Reading a nanobody interface, mutation by mutation

The target is an OmpA-like domain-containing protein from an unclassified Caulobacter: MMKRRDVLALAAGLSGLAVTRAAASSRPIPFTIVYFKPGGYEIDQRSVEDIPKLAARMLDPAEGSFGGRVSVKGHADGVELEAGLKRLALNRAQVVVETLVAAGVPRRRFFIEAAAEPMYPNDKADQRNCMAMVAW

The starting binder is a 112-residue nanobody: EVQLVESGGGLVQAGGSLRLSCVASGITVSDSILAWYRQPPGNERDWVATIFPRSTDYADSVKGRFTVSRDNAKNTLYLQMNSLEPEDTATYYCWDHEHDIWGQGTLVTVSS

The predicted pose of the binder on its target:
């Protein structure tokens, strides 16, 4: 469960973005990965700082994908799946959506999915699979 | 230490084909998210394509002309470029998502 102060910090971070890069003339990679702590749906610190940037891109009318659908696909690692944590992938996707909605992205843009298999299949304990992919 | 080394760039006439290579070390290509970008002269880097362990995705401008593939035994990522146009002229880079590491780039020049 995301704490109230984490949501407020994300919203405050969006108001501080002053630079509109010439990103309107470039085509950045059409996805971002949000990482989670293993075994749950708490967003990992490495991704917390990226949420305001992600929301800012989704709200930027100069982005070629502005106003379009955003896919959010949650994943779990092999250890988590073997432990019977079936809802974890879905919960991770939901947490990302709620965080971005709190940052001002309209809920109607989001399409939630849960992956049945790990993204990185070679090592079942590969924690890079503790994540949700946000694509547009 | 992750390293990516691109090769295969050169001069080619419009309508021609070229295959770029990105040899990786410090990562396993089959278990990585990797991308091709290109930087036209005087411009910023543009996304071209991404390969995931189980899928691929392409920028609209290259769909149907470019194909990403890999050879796991050689730990190498490829970009097959067909039906090349002068606007494909750029330095092409491979990029490792996890480590945010770029190769040195390989120049592709497409003449009219």
């Amino acid at each position: 469960m995301m704490k109230r102060r984490d949501v407020l910090a994300l919203a405050a971070g969006l108001s501080g973005l002053a630079v509109t890069r010439a990103a309107a003339s470039s085509r950045p990679i059409p996805f971002t990965i949000v990482y989670f702590k293993p075994g749950g749906y708490e967003i990992d610190q490495r991704s917390v700082e990226d949420i305001p940037k992600l929301a800012a891109r989704m709200l930027d009318p100069a982005e070629g994908s502005f106003g379009g659908r955003v896919s959010v696909k949650g994943h779990a690692d092999g250890v988590e799946l073997e432990a019977g944590l079936k809802r974890l992938a879905l919960n991770r996707a939901q947490v990302v959506v709620e965080t971005l909605v709190a940052a001002g992205v309209p809920r109607r843009r989001f399409f939630i999915e849960a992956a049945a298999e790990p993204m990185y299949p070679n090592d079942k304990a590969d924690q890079r699979n503790c994540m949700a992919m946000v694509a547009w | 230490e992750v390293q990516l080394v691109e090769s295969g760039g050169g001069l080619v006439q419009a309508g021609g084909s070229l295959r770029l290579s990105c040899v990786a070390s410090g990562i396993t290509v089959s278990d990585s998210i990797l991308a091709w970008y290109r930087q036209p002269p005087g411009n910023e880097r543009d996304w071209v394509a991404t390969i995931f362990p189980r899928s691929t995705d392409y920028a609209d401008s290259v769909k149907g002309r470019f194909t990403v593939s890999r050879d796991n035994a050689k730990n190498t990522l490829y970009l097959q470029m067909n039906s090349l146009e002068p606007e494909d002229t750029a330095t092409y880079y491979c990029w490792d998502h996890e480590h945010d590491i770029w190769g040195q780039g390989t120049l592709v020049t497409v003449s009219s």

The site has two sides. Target residues S25 to Y35 offer exposed backbone and the nonpolar I29, P30, F31 and I33. Target residues E117 to M133 mix the greasy M119, Y120 and M133 with the charged E117, D126 and R128.

Numbering is sequential along each chain, with no antibody scheme. Every verdict on binding comes from a computed assessment of a computed structure, not from measurement. Each trial mutates the working design, the best so far.

1. Q: Binder D31 in CDR1 forms a salt bridge with target R128, and binder R54 in CDR2 forms one with target E117. What word describes the predicted binding consequence of D31E with R54T? A: Decline, and a large one. No reliable complex emerges. Threonine cannot keep the E117 bridge, a plausible cause, though the longer acid may also matter.

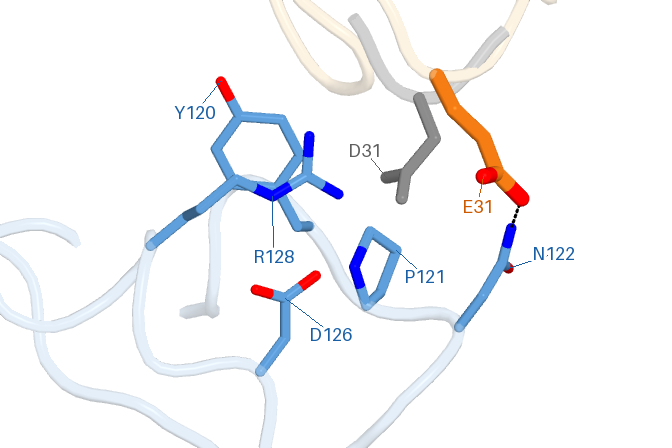
D31E near target Y120, N122, D126 and R128, with the old side chain gray, the new one orange and target residues blue. Throughout, dashed lines are the polar contacts of just the one model drawn; the discussion ignores those that don't recur across predictions.

2. Q: Binder D31 also rests against target N122, while binder A35 only grazes target I29. Would ordering D31Y with A35Y give me a better binder? A: No, a far worse one is predicted. Its placement is uncertain; lost charge or crowding by either ring could be responsible.

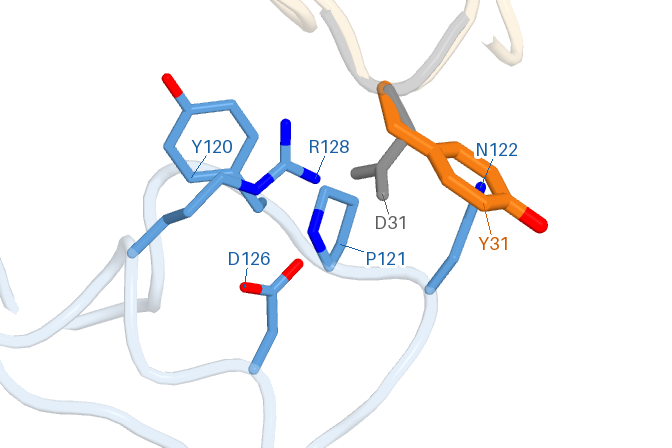
D31Y laid onto the earlier pose, near target N122, D126 and R128.

3. Q: Binder T28 makes no lasting contact, and H97 in CDR3 lies against target F31 and I33. Does the T28Y, H97Y variant hold on more tightly? A: Seemingly not; its modelled grip stays similar. Y97 keeps both contacts and adds a hydrogen bond to the target I33 backbone, without evident benefit. Neither mutation is kept.

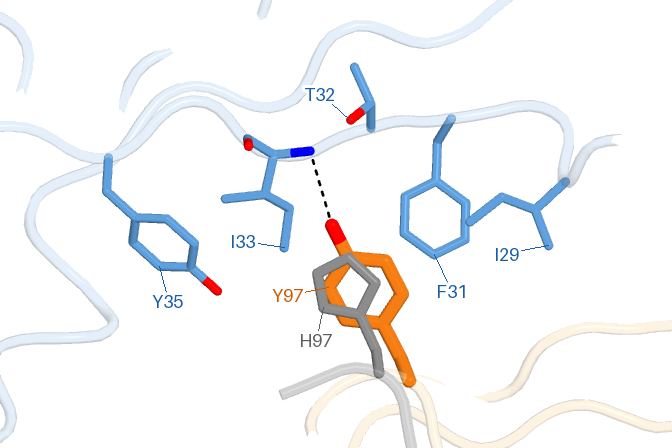
H97Y beside target F31, T32 and I33.

4. Q: Binder D31 pairs with target R128, and binder R54 bonds to both target E117 and the P118 backbone. Is D31S with R54K likely to strengthen binding? A: No, it is predicted to weaken it greatly. No convincing arrangement is found. Serine gives up the charge and lysine lacks arginine's forked tip, so either could be at fault.

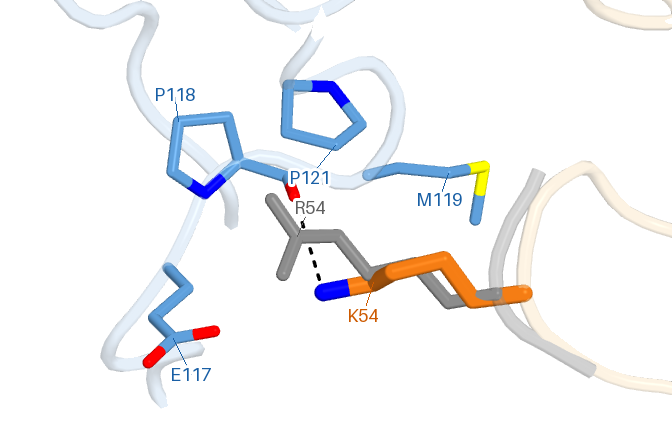
R54K beside target E117, P118 and P121.

5. Q: Binder T50 in CDR2 touches target F31, and binder H97 touches target F31 and I33. Does T50F with H97Y push predicted affinity up or down? A: Up, and both enter the working design. The binder shifts, with F50 spanning target I29, P30 and F31 while Y97 keeps the histidine's partners. Since H97Y brings no gain in trial 3, wider nonpolar coverage at 50 is the likelier reason, though it is not tested alone.

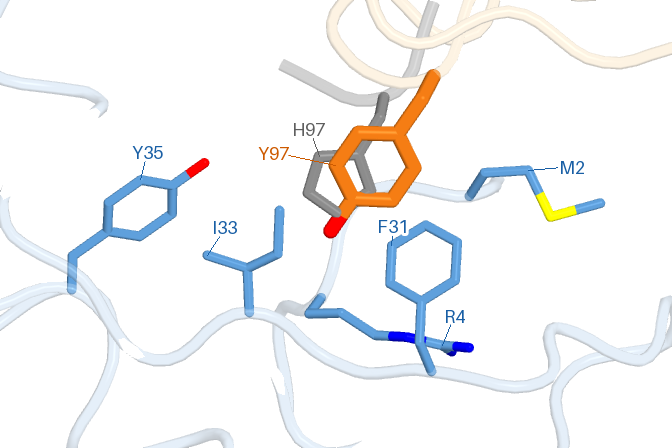
H97Y with target F31, I33 and Y35.

6. Q: Binder I33 in CDR1 now touches target Y120, and binder F50 covers target I29 to F31. What is the expected effect of I33L with F50T on binding? A: Decline. Both new side chains reach only target F31. The shrunken coverage suggests that a ring at 50 is useful, although the leucine may contribute to the loss.

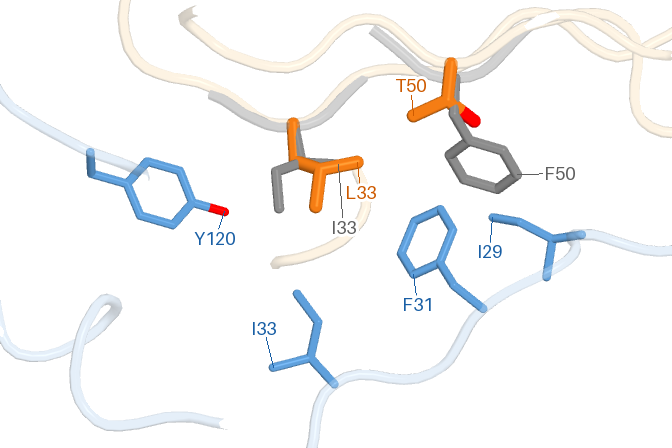
I33L and F50T near target I29, F31 and Y120, with the old binder laid onto the new pose.

7. Q: Binder R54 pairs with target E117, and W95 in CDR3 leans on target I29. Would R54M with W95L give me a better binder? A: No, the prediction is much worse. There is no dependable structure to inspect, but methionine cannot form a salt bridge and leucine offers less surface than tryptophan.

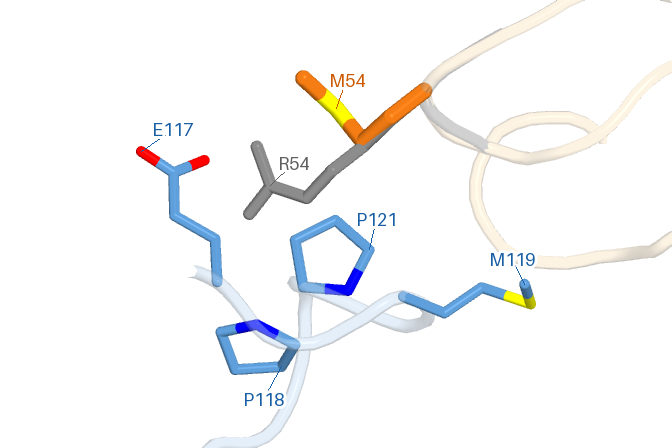
R54M laid onto the earlier pose, near target E117, P118 and P121.

8. Q: Binder P53 meets target Y120, and binder Y97 meets target F31 and I33. Does the P53F, Y97I variant hold on more tightly? A: Seemingly not; its computed grip loosens sharply. The binder finds no clear seat. Losing proline may reshape CDR2, and isoleucine may fit poorly where a flat ring sits.

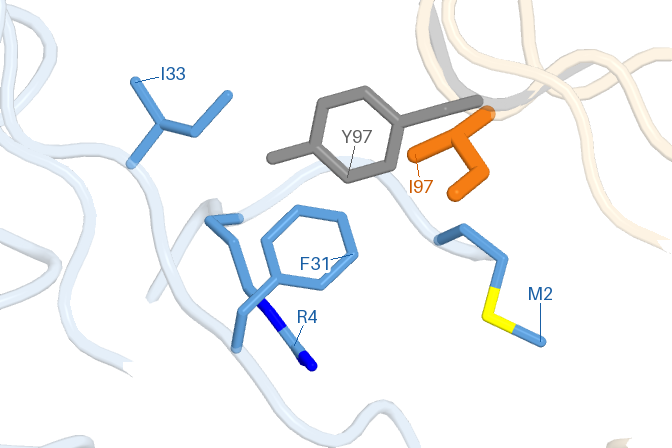
Y97I laid onto the earlier pose, near target F31 and I33.

9. Q: With binder Y97 resting on target F31 and I33, is Y97V alone likely to strengthen binding? A: No, it is expected to weaken it severely. No trustworthy complex results. Here the loss belongs to position 97, probably because a short, branched side chain cannot cover what the ring does.

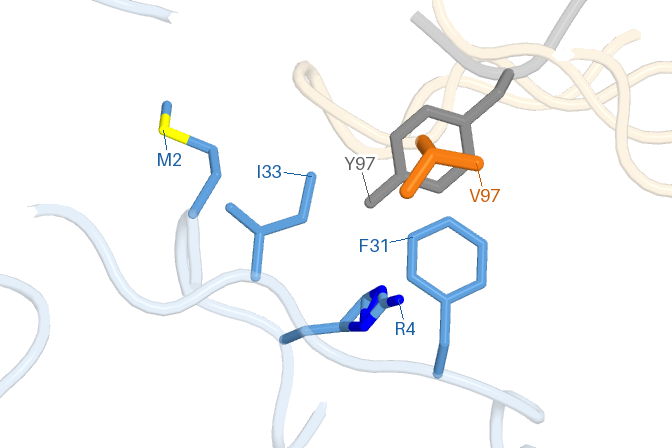
Y97V with target M2, R4, F31 and I33.

10. Q: Y97D replaces the same binder ring on target F31 and I33 with an acid. Does predicted affinity go up or down? A: Far down. Again the placement is unresolved. Aspartate is short and costly to strip of water, which likely suits this nonpolar patch badly.

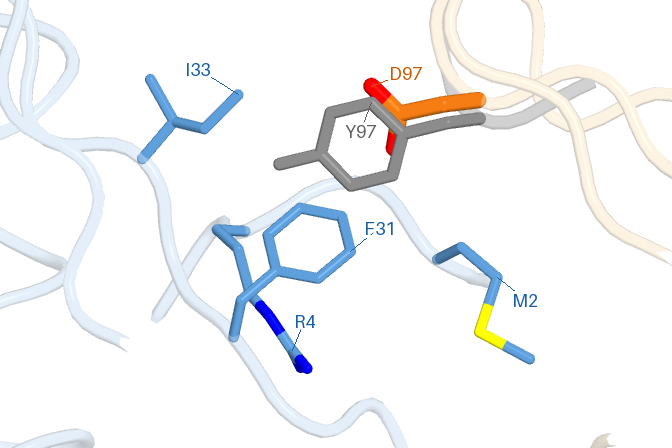
Y97D laid onto the earlier pose, near target F31 and I33.

11. Q: Binder F50 covers target I29 to F31, and binder R54 engages target E117, P118 and P121. What word sums up predicted binding after F50W with R54K? A: Decline, a steep one. W50 keeps the same partners. K54 retains the salt bridge but not the hydrogen bond to the P118 backbone, and binder W47 leaves target P30. Charge alone may be insufficient at 54, or tryptophan too bulky at 50.

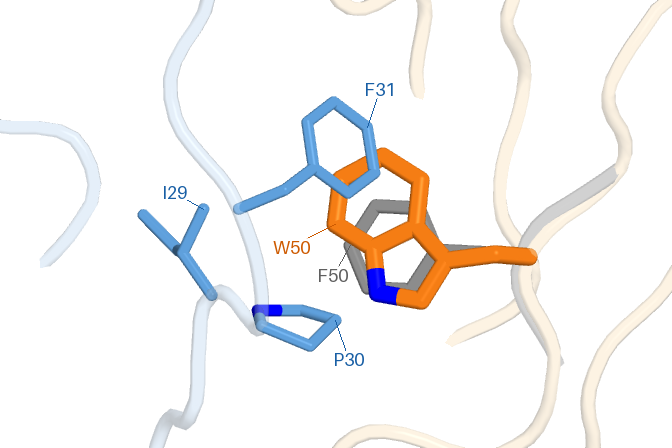
F50W near target I29, P30 and F31, with the old binder laid onto the new pose.

12. Q: Binder F50 lies over target I29 to F31, and binder F52 touches target F31, M119 and M133. Would ordering F50Y with F52L give me a better binder? A: Yes, a better one is predicted, and both join the working design. Y50 keeps its predecessor's contacts, while L52 touches only M133. The binder resettles, its framework Y37 and D46 hydrogen bonding to the backbone of target I29 and R27, respectively. A smaller residue at 52 may make room for this fit.

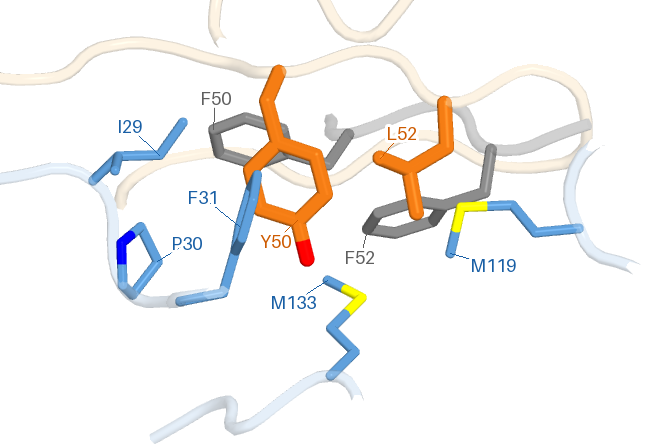
F50Y and F52L with target I29, P30, F31, M119 and M133.

13. Q: Binder Y50 spans target I29 to F31, and binder R54 bonds to target E117 and P118. Does the Y50T, R54K variant hold on more tightly? A: Seemingly not; its modelled grip is far looser. T50 reaches only F31, and K54 again keeps the salt bridge but misses the P118 backbone. Both losses probably matter.

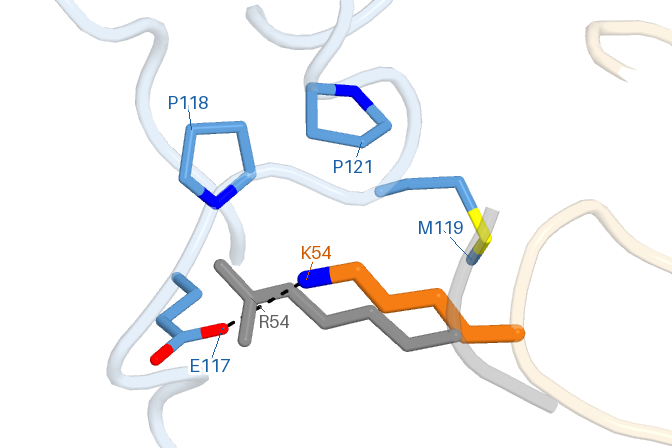
R54K with target E117, P118, M119 and P121.

14. Q: Binder I33 touches target F31 and Y120, while binder Y97 hydrogen bonds to the target I33 backbone. Is I33Q with Y97F likely to strengthen binding? A: No, the prediction is weaker binding. Q33 hydrogen bonds to Y120 but leaves F31, and F97, lacking the hydroxyl, sits on target I29 and F31. The binder shifts, and its D46 and W47 lose their bonds to target R27. The new contacts apparently do not repay those lost.

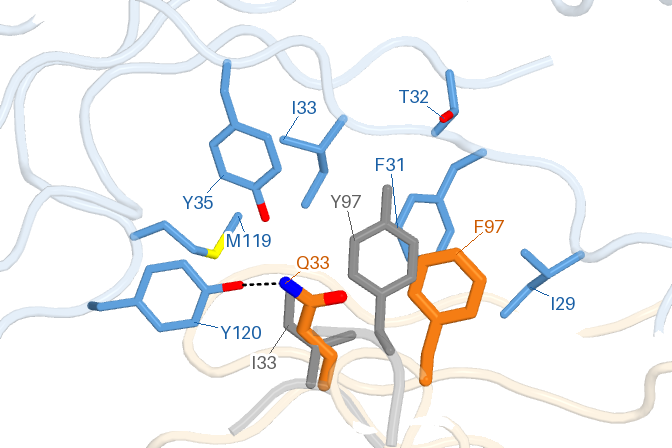
Y97F and I33Q with target I29, F31, I33 and Y120.

15. Q: Binder E98 in CDR3 now only brushes target R128. Does E98D push computed affinity up or down? A: Up, and the working design takes it on. D98 forms a salt bridge with R128 and a hydrogen bond to target Y120. The charge is unchanged, so the shorter side chain probably positions it better.

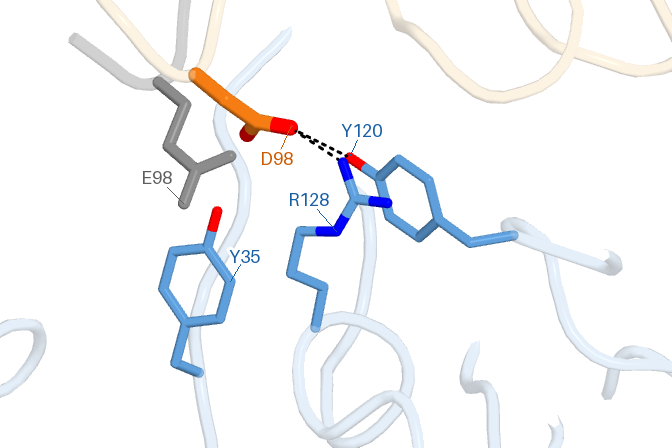
E98D with target Y35, Y120 and R128.

16. Q: Binder D31 pairs with target R128, and binder Y97 rests on target F31 and I33. How is binding predicted to respond to D31Y with Y97E? A: Decline, by a wide margin. In a shifted complex, Y31 hydrogen bonds to target N122 and E97 turns to pair with target R4. Target R128 loses its salt bridges to both binder 31 and 98, which, with the abandoned nonpolar patch, plausibly explains the fall.

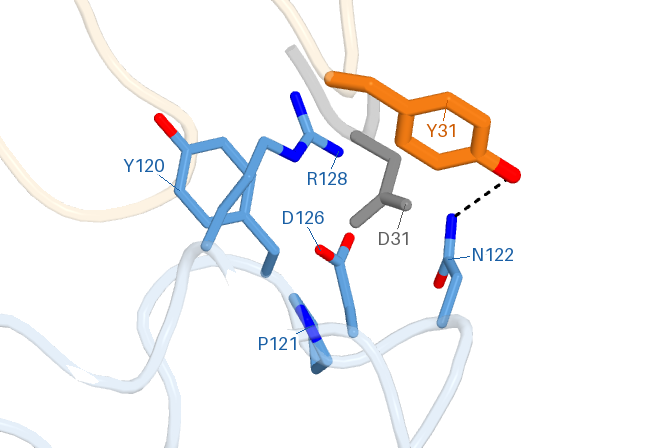
D31Y with target Y120, N122, D126 and R128.

17. Q: Binder L52 sits against target M119 and M133, while binder D100 has no stable partner on the target. Would L52F with D100K give me a better binder? A: No, a far worse one is expected. F52 adds contact with target F31, K100 stays unengaged, and binder Y50 loses target I29. The ring may disturb Y50, though the charge reversal could also count.

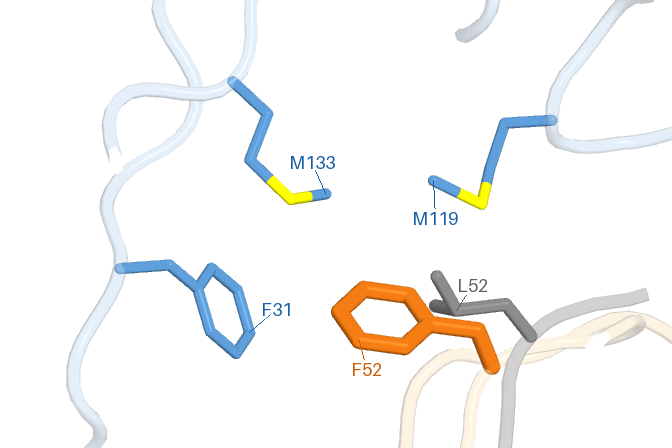
L52F with target F31, M119 and M133.

18. Q: Starting again from binder L52 on target M119 and M133, does L52F alone tighten the hold? A: Seemingly not; the predicted grip loosens greatly. F52 reaches target F31, but the binder moves, and its Y37 and D46 lose their bonds to the target backbone. Earlier working designs tolerate F52, so the trouble may be crowding alongside Y50.

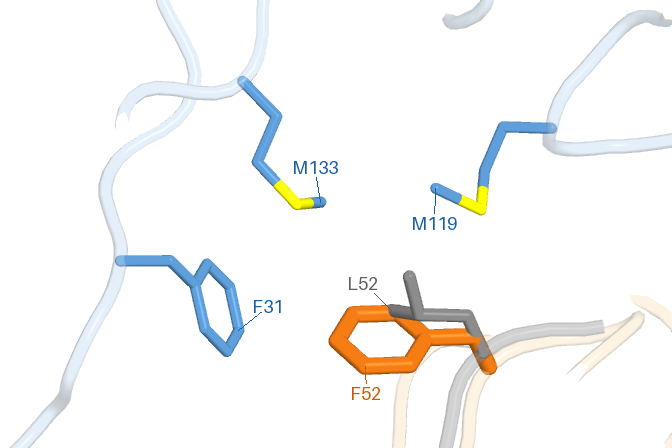
L52F beside target F31, M119 and M133.

The best design comes from trial 15. It carries T50Y, F52L, H97Y and E98D, has a confidently modelled interface, and is predicted to bind far better than the start: EVQLVESGGGLVQAGGSLRLSCVASGITVSDSILAWYRQPPGNERDWVAYILPRSTDYADSVKGRFTVSRDNAKNTLYLQMNSLEPEDTATYYCWDYDHDIWGQGTLVTVSS

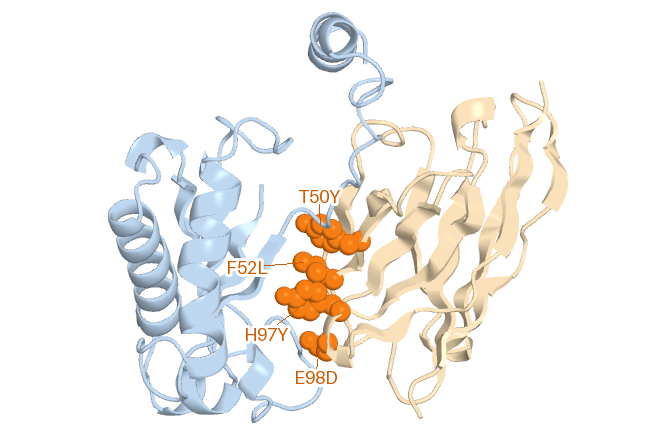
The whole final complex, with the target pale blue, the binder pale orange and side chains that differ from the start as orange spheres.

The predictions favor aromatic rings at binder positions 50 and 97, covering target I29 to I33, with the tyrosine at 97 also bonding to backbone. Alongside Y50, they prefer leucine at 52 against target M119 and M133. Binder I33 and W95 add nonpolar contact, while framework Y37, D46 and W47 hold the target backbone at R27 and I29.

On the charged side, they favor aspartates at binder 31 and 98 for target R128, and arginine at 54 for target E117 and the P118 backbone. Every replacement at 31 or 54 fares much worse, though always in company with another mutation. They argue against small or acidic residues at 97, threonine at 50, and phenylalanine at 52 next to Y50, where an extra contact comes at the cost of backbone hydrogen bonds.